Mutating a minibinder against a SWIM zinc finger protein

The target was a SWIM zinc finger family protein from Chromatiaceae, or possibly one domain of it: MEISFLVAGSATNPYEVTFAKKSDGLSVSCTCPAGERGLHCKHRLAIITGDASAVVSKNLAELEVVRTWLAGSDLEIACSEFREAEKNVEDAKTRFDKVKKRIGKLMAG

The starting design was an 87-residue minibinder: SSKEIYNKIAPEFSKGFYEVFKRLKKEGKFDPKNMRKEVRKSTAKAAKKVGISEFLANAVADVVVHQAKDQGKKFDFDETLRNIFGV

The site covered the target's loop from Gly50 to Asn59 and the helices on either side. On the binder, Phe55 and Leu56 of helix 3 lay against a patch formed by target Leu60, Ala61, Leu63, Glu64 and Arg67. Binder Arg36, Arg40, Asp62 and His66 met the start of the loop, while the binder's tail paired its backbone with target Lys58 and Leu60.

Nothing was measured at the bench: all structures and binding effects were computed. From here on, residues belong to the binder unless marked as the target's.

1. We begin with Q67R/G86E. Gln67, in helix 3, had no lasting contact with the target, while Gly86, in the tail, shared a backbone hydrogen bond with target Lys58. Compared with the starting design, the variant was predicted to bind far worse. It could not be placed reliably on the target, and this trial alone could not separate the two mutations.

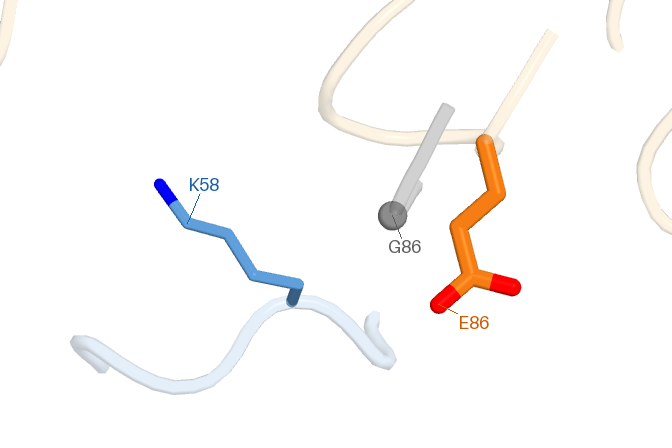
G86E beside target Lys58, with the old side chain in gray, the new one in orange and the target's residues in blue. These views use one predicted model apiece and draw its polar contacts as dashes; the description keeps to bonds found in a majority of the models.

2. F85W enlarged the helix 4 ring that rested on target Ala61. The variant was expected to perform far worse than the starting design. No dependable complex emerged, but the bulkier indole may have been hard to fit beside the tail's backbone pairing.

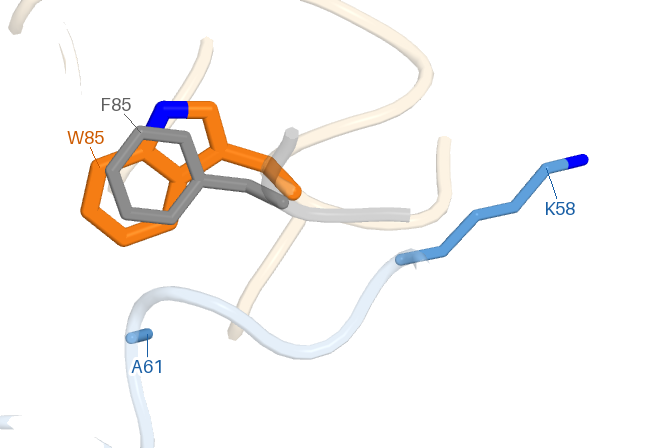
F85W with target Lys58 and Ala61.

3. F85W/G86E changed both the residue on target Ala61 and its neighbor bonded to target Lys58. Per the model, the pair probably impaired recognition severely. The binding arrangement was uncertain, and since F85W had been so costly alone, little could be inferred about the glutamate.

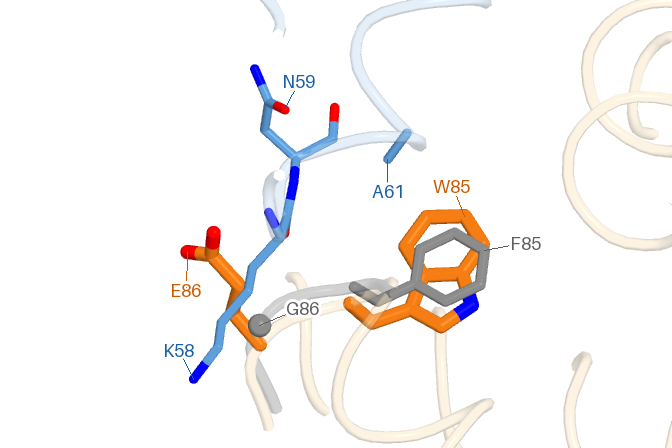
F85W/G86E laid onto the earlier design's pose, with target Lys58, Asn59 and Ala61.

4. Q67R/F85W combined arginine at the unengaged Gln67 with tryptophan at the contact with target Ala61. By the model's reckoning, this was a far weaker binder than the start. It had no convincing placement, as with both earlier variants carrying Trp85, which made the tryptophan the likely cause.

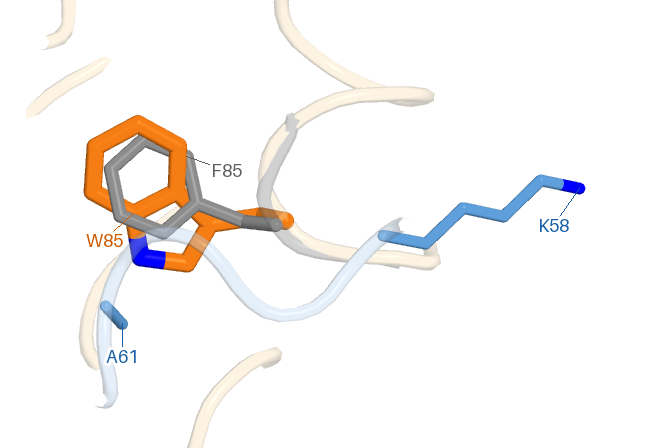
The F85W mutation of this pair, near target Lys58 and Ala61.

5. F30A/G86E trimmed Phe30, a loop residue with no regular target contact, and again replaced the glycine bonded to target Lys58. Its modelled binding was judged far worse than the start's, and its position on the target was unresolved. Glycine allows backbone shapes that glutamate disfavors, although losing Phe30 might also have disturbed the binder's fold.

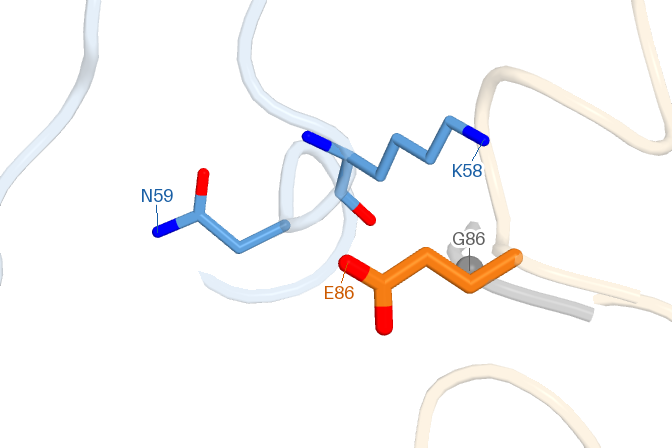
G86E with target Lys58 and Asn59.

6. Q67R alone lengthened the unengaged glutamine into a positively charged side chain. In the prediction, it performed better than the start and became the best design so far. Arg67 hydrogen-bonded to the backbone of target Val55, and Asn83 settled against target Lys58, although the Arg36 salt bridge to target Asp51 and the Asp62 bond to target Ala52 disappeared. Arginine's reach probably supplied a new anchor on the loop. This also pointed to G86E as the liability in trial 1.

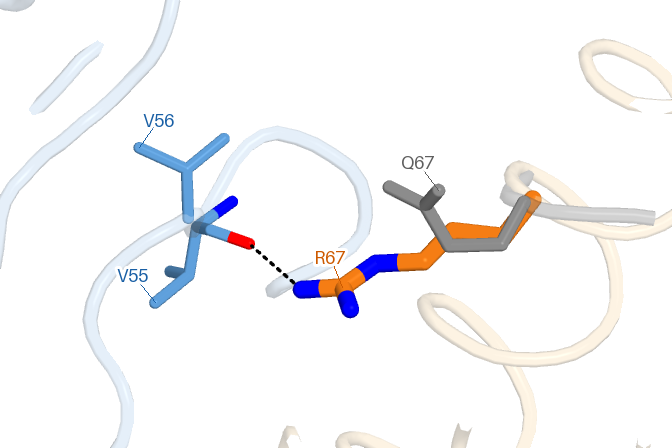
Q67R with target Val55 and Val56.

7. With Arg67 carried forward, L56Y replaced the leucine nestled among target Leu60, Ala61, Leu63 and Glu64. According to the model, it probably did great harm to recognition. There was no trustworthy complex to inspect, but a long, rigid ring with a polar tip plausibly suited this largely nonpolar patch poorly.

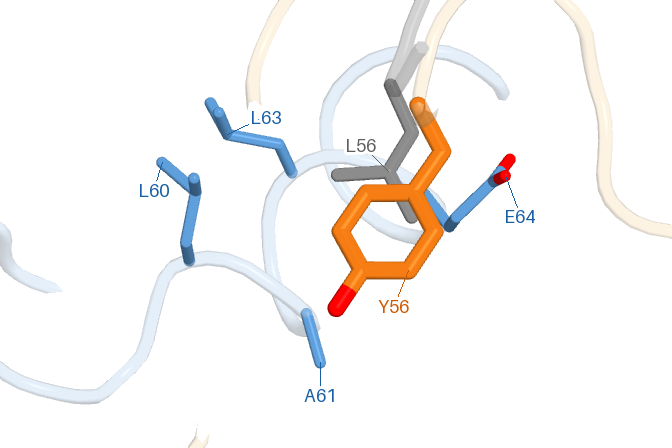
L56Y among target Leu60, Ala61, Leu63 and Glu64.

8. T43Y put an aromatic ring on helix 2, where Thr43 made no sustained target contact. The model rated the variant a stronger binder than the best design so far, and Tyr43 was kept alongside Arg67. The tyrosine did not engage the target either, but Arg36 regained its salt bridge to target Asp51, and Asp62 both bonded to and leaned on target Ala52. The benefit was presumably indirect, perhaps through steadier packing of the binder's helices.

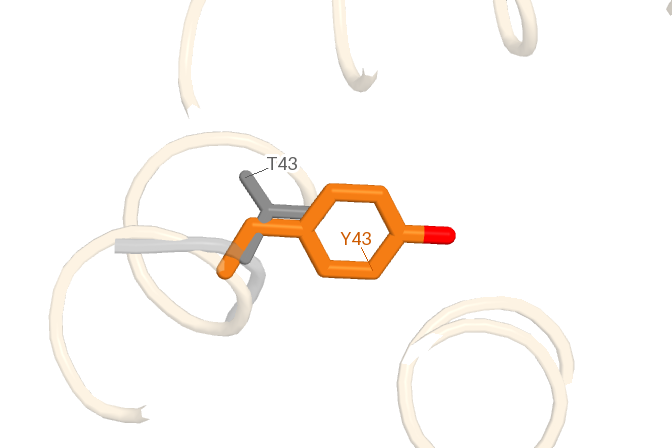
T43Y, with no target residue near enough to be drawn.

9. F85W was then applied to the Q67R/T43Y design, where Phe85 still lay on target Ala61. Its computed binding was judged worse than that of the best design so far. This time Trp85 kept the contact and Val63 reached target Leu60, so the contacts did not explain the decline. Tryptophan had nevertheless been disfavored in every background tried.

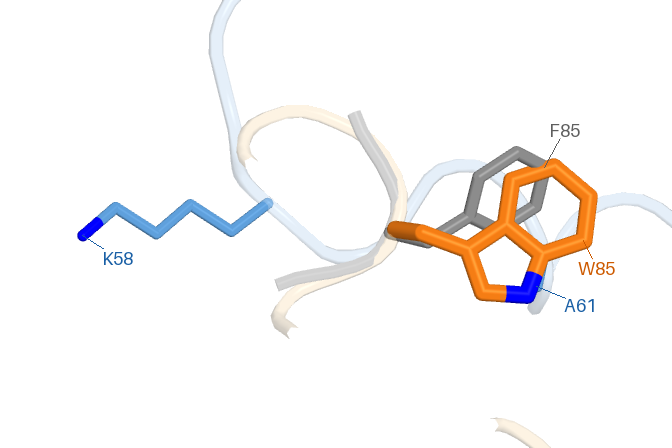
F85W next to target Lys58 and Ala61.

10. I52L moved the branch point of a loop side chain that only grazed target Glu64. The variant was predicted to perform on par with the best design so far and was not kept. Leu52 remained just as peripheral, which probably explained the tolerance, although Leu56 lost its packing against target Ala61 and Asp62 its packing against target Ala52.

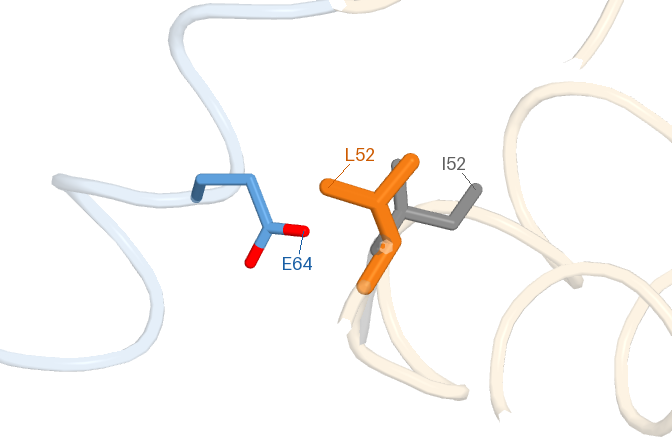
I52L beside target Glu64.

11. F55E/K74N replaced Phe55, which lay across target Gly50, Leu63 and Arg67, and Lys74, a loop residue with no steady partner on the target. Per the model, recognition probably suffered badly. No reliable binding mode was found. Putting a charge on a mostly nonpolar contact seemed the likelier cause, even with the target's arginine nearby, but neither mutation was tested alone.

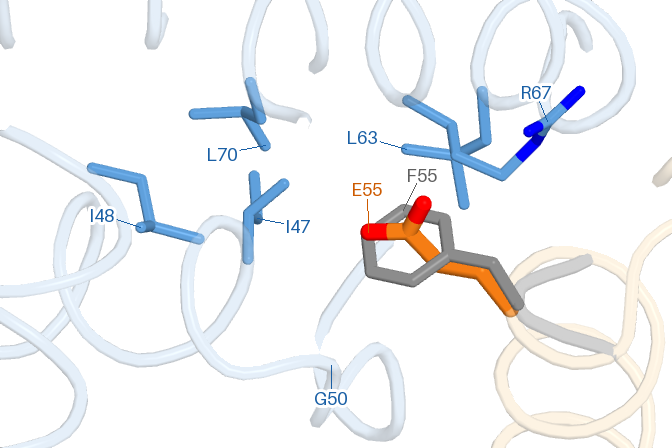
F55E laid onto the earlier design's pose, with target Ile47, Ile48, Gly50, Leu63, Arg67 and Leu70.

12. D62T/F85L changed two contact residues. Asp62 touched target Ala52 and Ser53 and bonded to the former's backbone, but sat near the like charge of target Asp51; Phe85 rested on target Ala61. By the model's reckoning, the variant bound more strongly than the best design so far, and both mutations were carried forward. Thr62 packed against target Asp51 and Ser53 and hydrogen-bonded to the backbones of target Ala52 and Ser53, while Leu85 stayed on target Ala61. Phe55 gained target Ile48, whereas Ala59 and Ile84 eased off target Leu60, and binder Ser53 lost its hydrogen bond to target Arg67. Relief of charge repulsion was an attractive explanation, but the smaller residue at 85 may also have contributed.

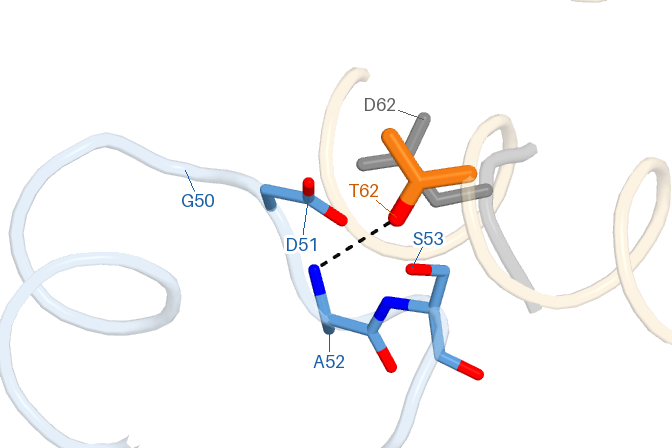
D62T with target Gly50, Asp51, Ala52 and Ser53.

13. S2N/V60A altered Ser2 in helix 1, which brushed target Ala61, and Val60 in helix 3, which brushed target Leu60. Set against the best design so far, its predicted binding was worse. Both new residues stayed marginal; Ile5 lost its contact with target Ala61, while Ile84 regained packing on target Leu60. Either mutation might have shifted the way the helices sat together.

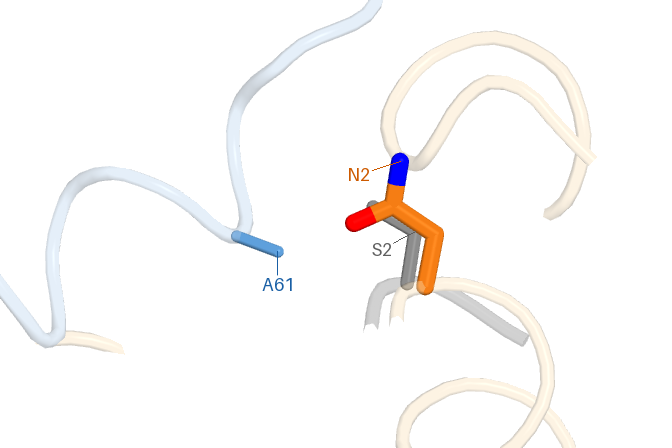
S2N near target Ala61.

14. F55L/N58Q shrank the ring spanning target Ile48, Gly50, Leu63 and Arg67, and lengthened Asn58, which hardly reached target Gly50. The modelled variant performed about as well as the best design so far and was not adopted. Leu55 held only target Arg67, but Gln58 met target Gly50, Ala59 formed a backbone hydrogen bond to that glycine, and Ala59 and Leu85 both lay against target Leu60. These gains may have offset the missing ring.

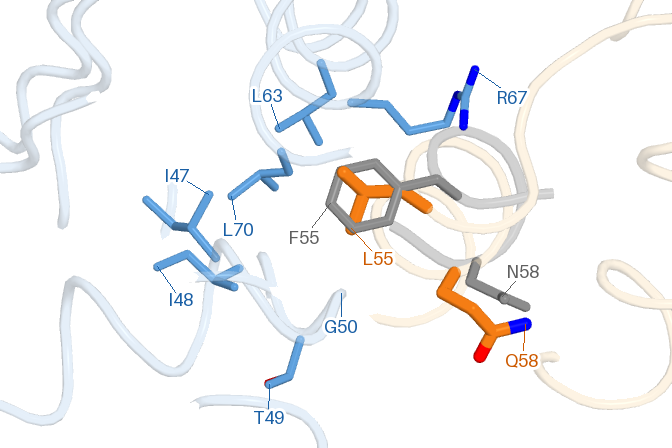
F55L/N58Q with target Ile47 through Gly50, Leu63, Arg67 and Leu70.

15. A59L enlarged a helix 3 alanine in light contact with target Gly50, Ala52, Leu60 and Leu63. The model indicated that recognition was probably much impaired, and it offered no firm placement. Those light contacts likely marked a tight space, where leucine would hold the helix away from the target.

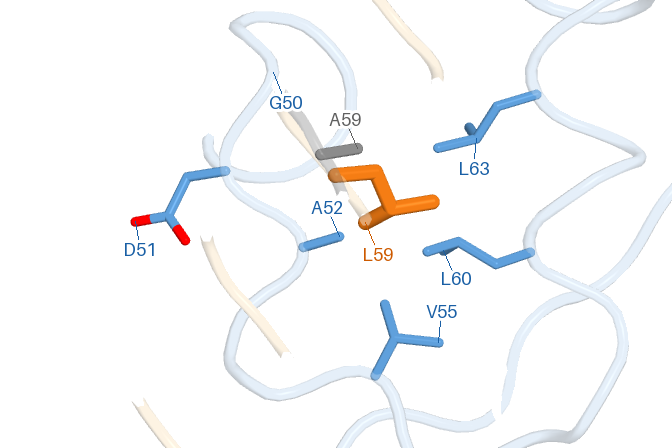
A59L laid onto the earlier design's pose, among target Gly50, Asp51, Ala52, Val55, Leu60 and Leu63.

16. R40T shortened the helix 2 arginine that hydrogen-bonded to the backbone of target Gly50. By the model's estimate, the variant was as good a binder as the best design so far, which stayed in place. Thr40 had no persistent target contact, and Ile84 picked up packing on target Leu60. The arginine's bond appeared dispensable, or at least easily compensated.

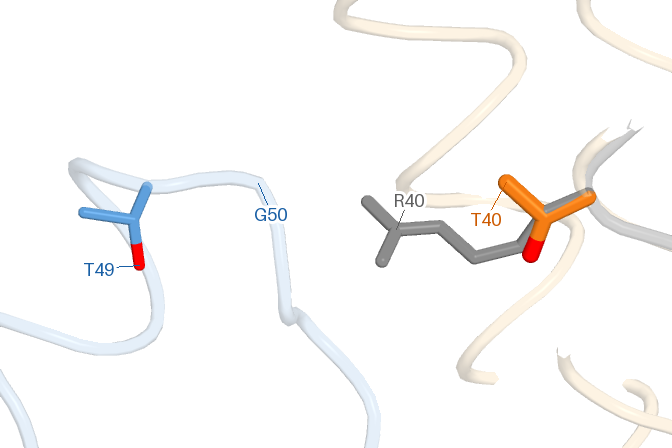
R40T with target Thr49 and Gly50.

17. R67E reversed the charge of the binder residue bonded to the backbone of target Val55. Compared with the best design so far, its binding was computed to be worse. Glu67 found no stable partner on the target. A carboxylate cannot donate a hydrogen bond to a backbone carbonyl, so losing that anchor was the likely cost.

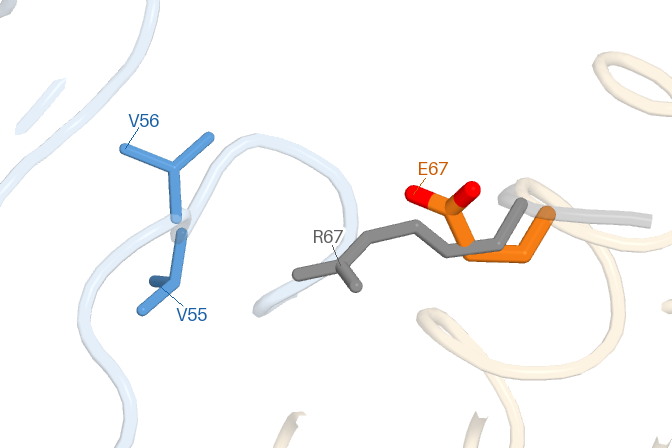
R67E with target Val55 and Val56.

18. I84Y placed a ring on the helix 4 residue whose backbone paired with target Asn59 and Leu60. The variant was expected to perform worse than the best design so far. Tyr84 kept that pairing and lay against target Val56 and Leu60, and Val63 also reached target Leu60. However, Arg67 lost its bond to target Val55, and Leu56 left target Ala61. The ring may have won its contacts at the expense of more useful ones.

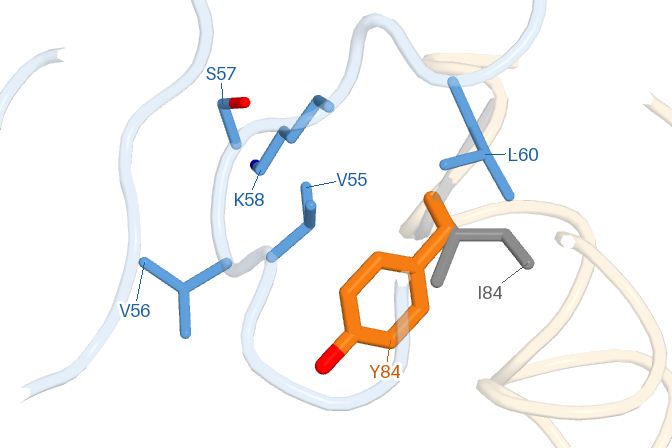
I84Y with target Val55 through Lys58 and Leu60.

19. F55L/L85R replaced the phenylalanine on target Ile48, Gly50, Leu63 and Arg67, and the leucine on target Ala61. Per the model, the pair probably weakened recognition greatly, and no credible complex was obtained. Since F55L had been tolerated in trial 14, suspicion fell on the long, charged Arg85 facing a nonpolar spot, though here Leu55 also lacked any help from Gln58.

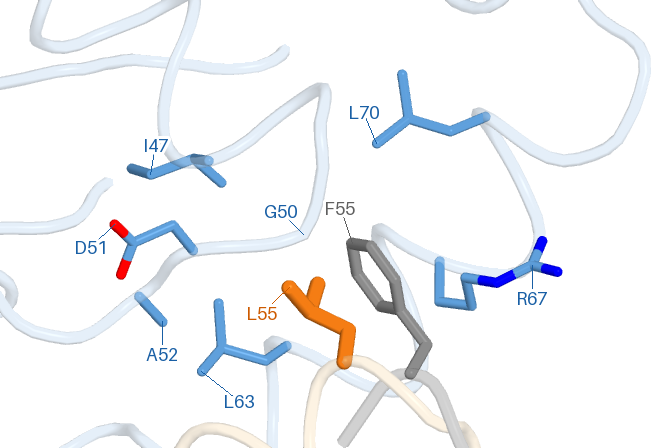
F55L with target residues including Ile47, Gly50, Leu63 and Arg67.

The best design overall came from trial 12. It carried T43Y/D62T/Q67R/F85L, had a confidently modelled interface, and was predicted to bind far better than the start.

Its sequence was: SSKEIYNKIAPEFSKGFYEVFKRLKKEGKFDPKNMRKEVRKSYAKAAKKVGISEFLANAVATVVVHRAKDQGKKFDFDETLRNILGV

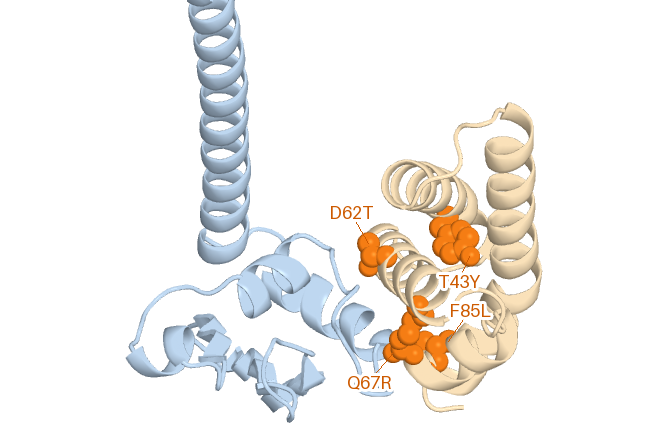
The whole final complex, with the target in pale blue, the binder in pale orange and the side chains that differ from the start as orange spheres.

So what did this target want from a binder? Against its helical patch, the predictions favored nonpolar side chains of the right size: leucine at binder position 56, a small alanine at 59, and phenylalanine at 55, where leucine was tolerated together with Gln58. Along the target's loop, they favored arginine at 67, donating a hydrogen bond to the backbone of target Val55. They also favored a neutral threonine at 62, beside target Asp51, with leucine at 85 on target Ala61, a pair only tested together. The backbones of Ile84 and Gly86 held the tail to target Lys58 through Leu60, and Arg36 paired with target Asp51. Tyr43 seemed to help indirectly, while Arg40 was replaceable.

The predictions argued against extra bulk at 56, 59, 84 and 85, and against glutamate at 67 or 86. Less certainly, because the evidence came from double mutations, they also argued against a charge at 55 or 85.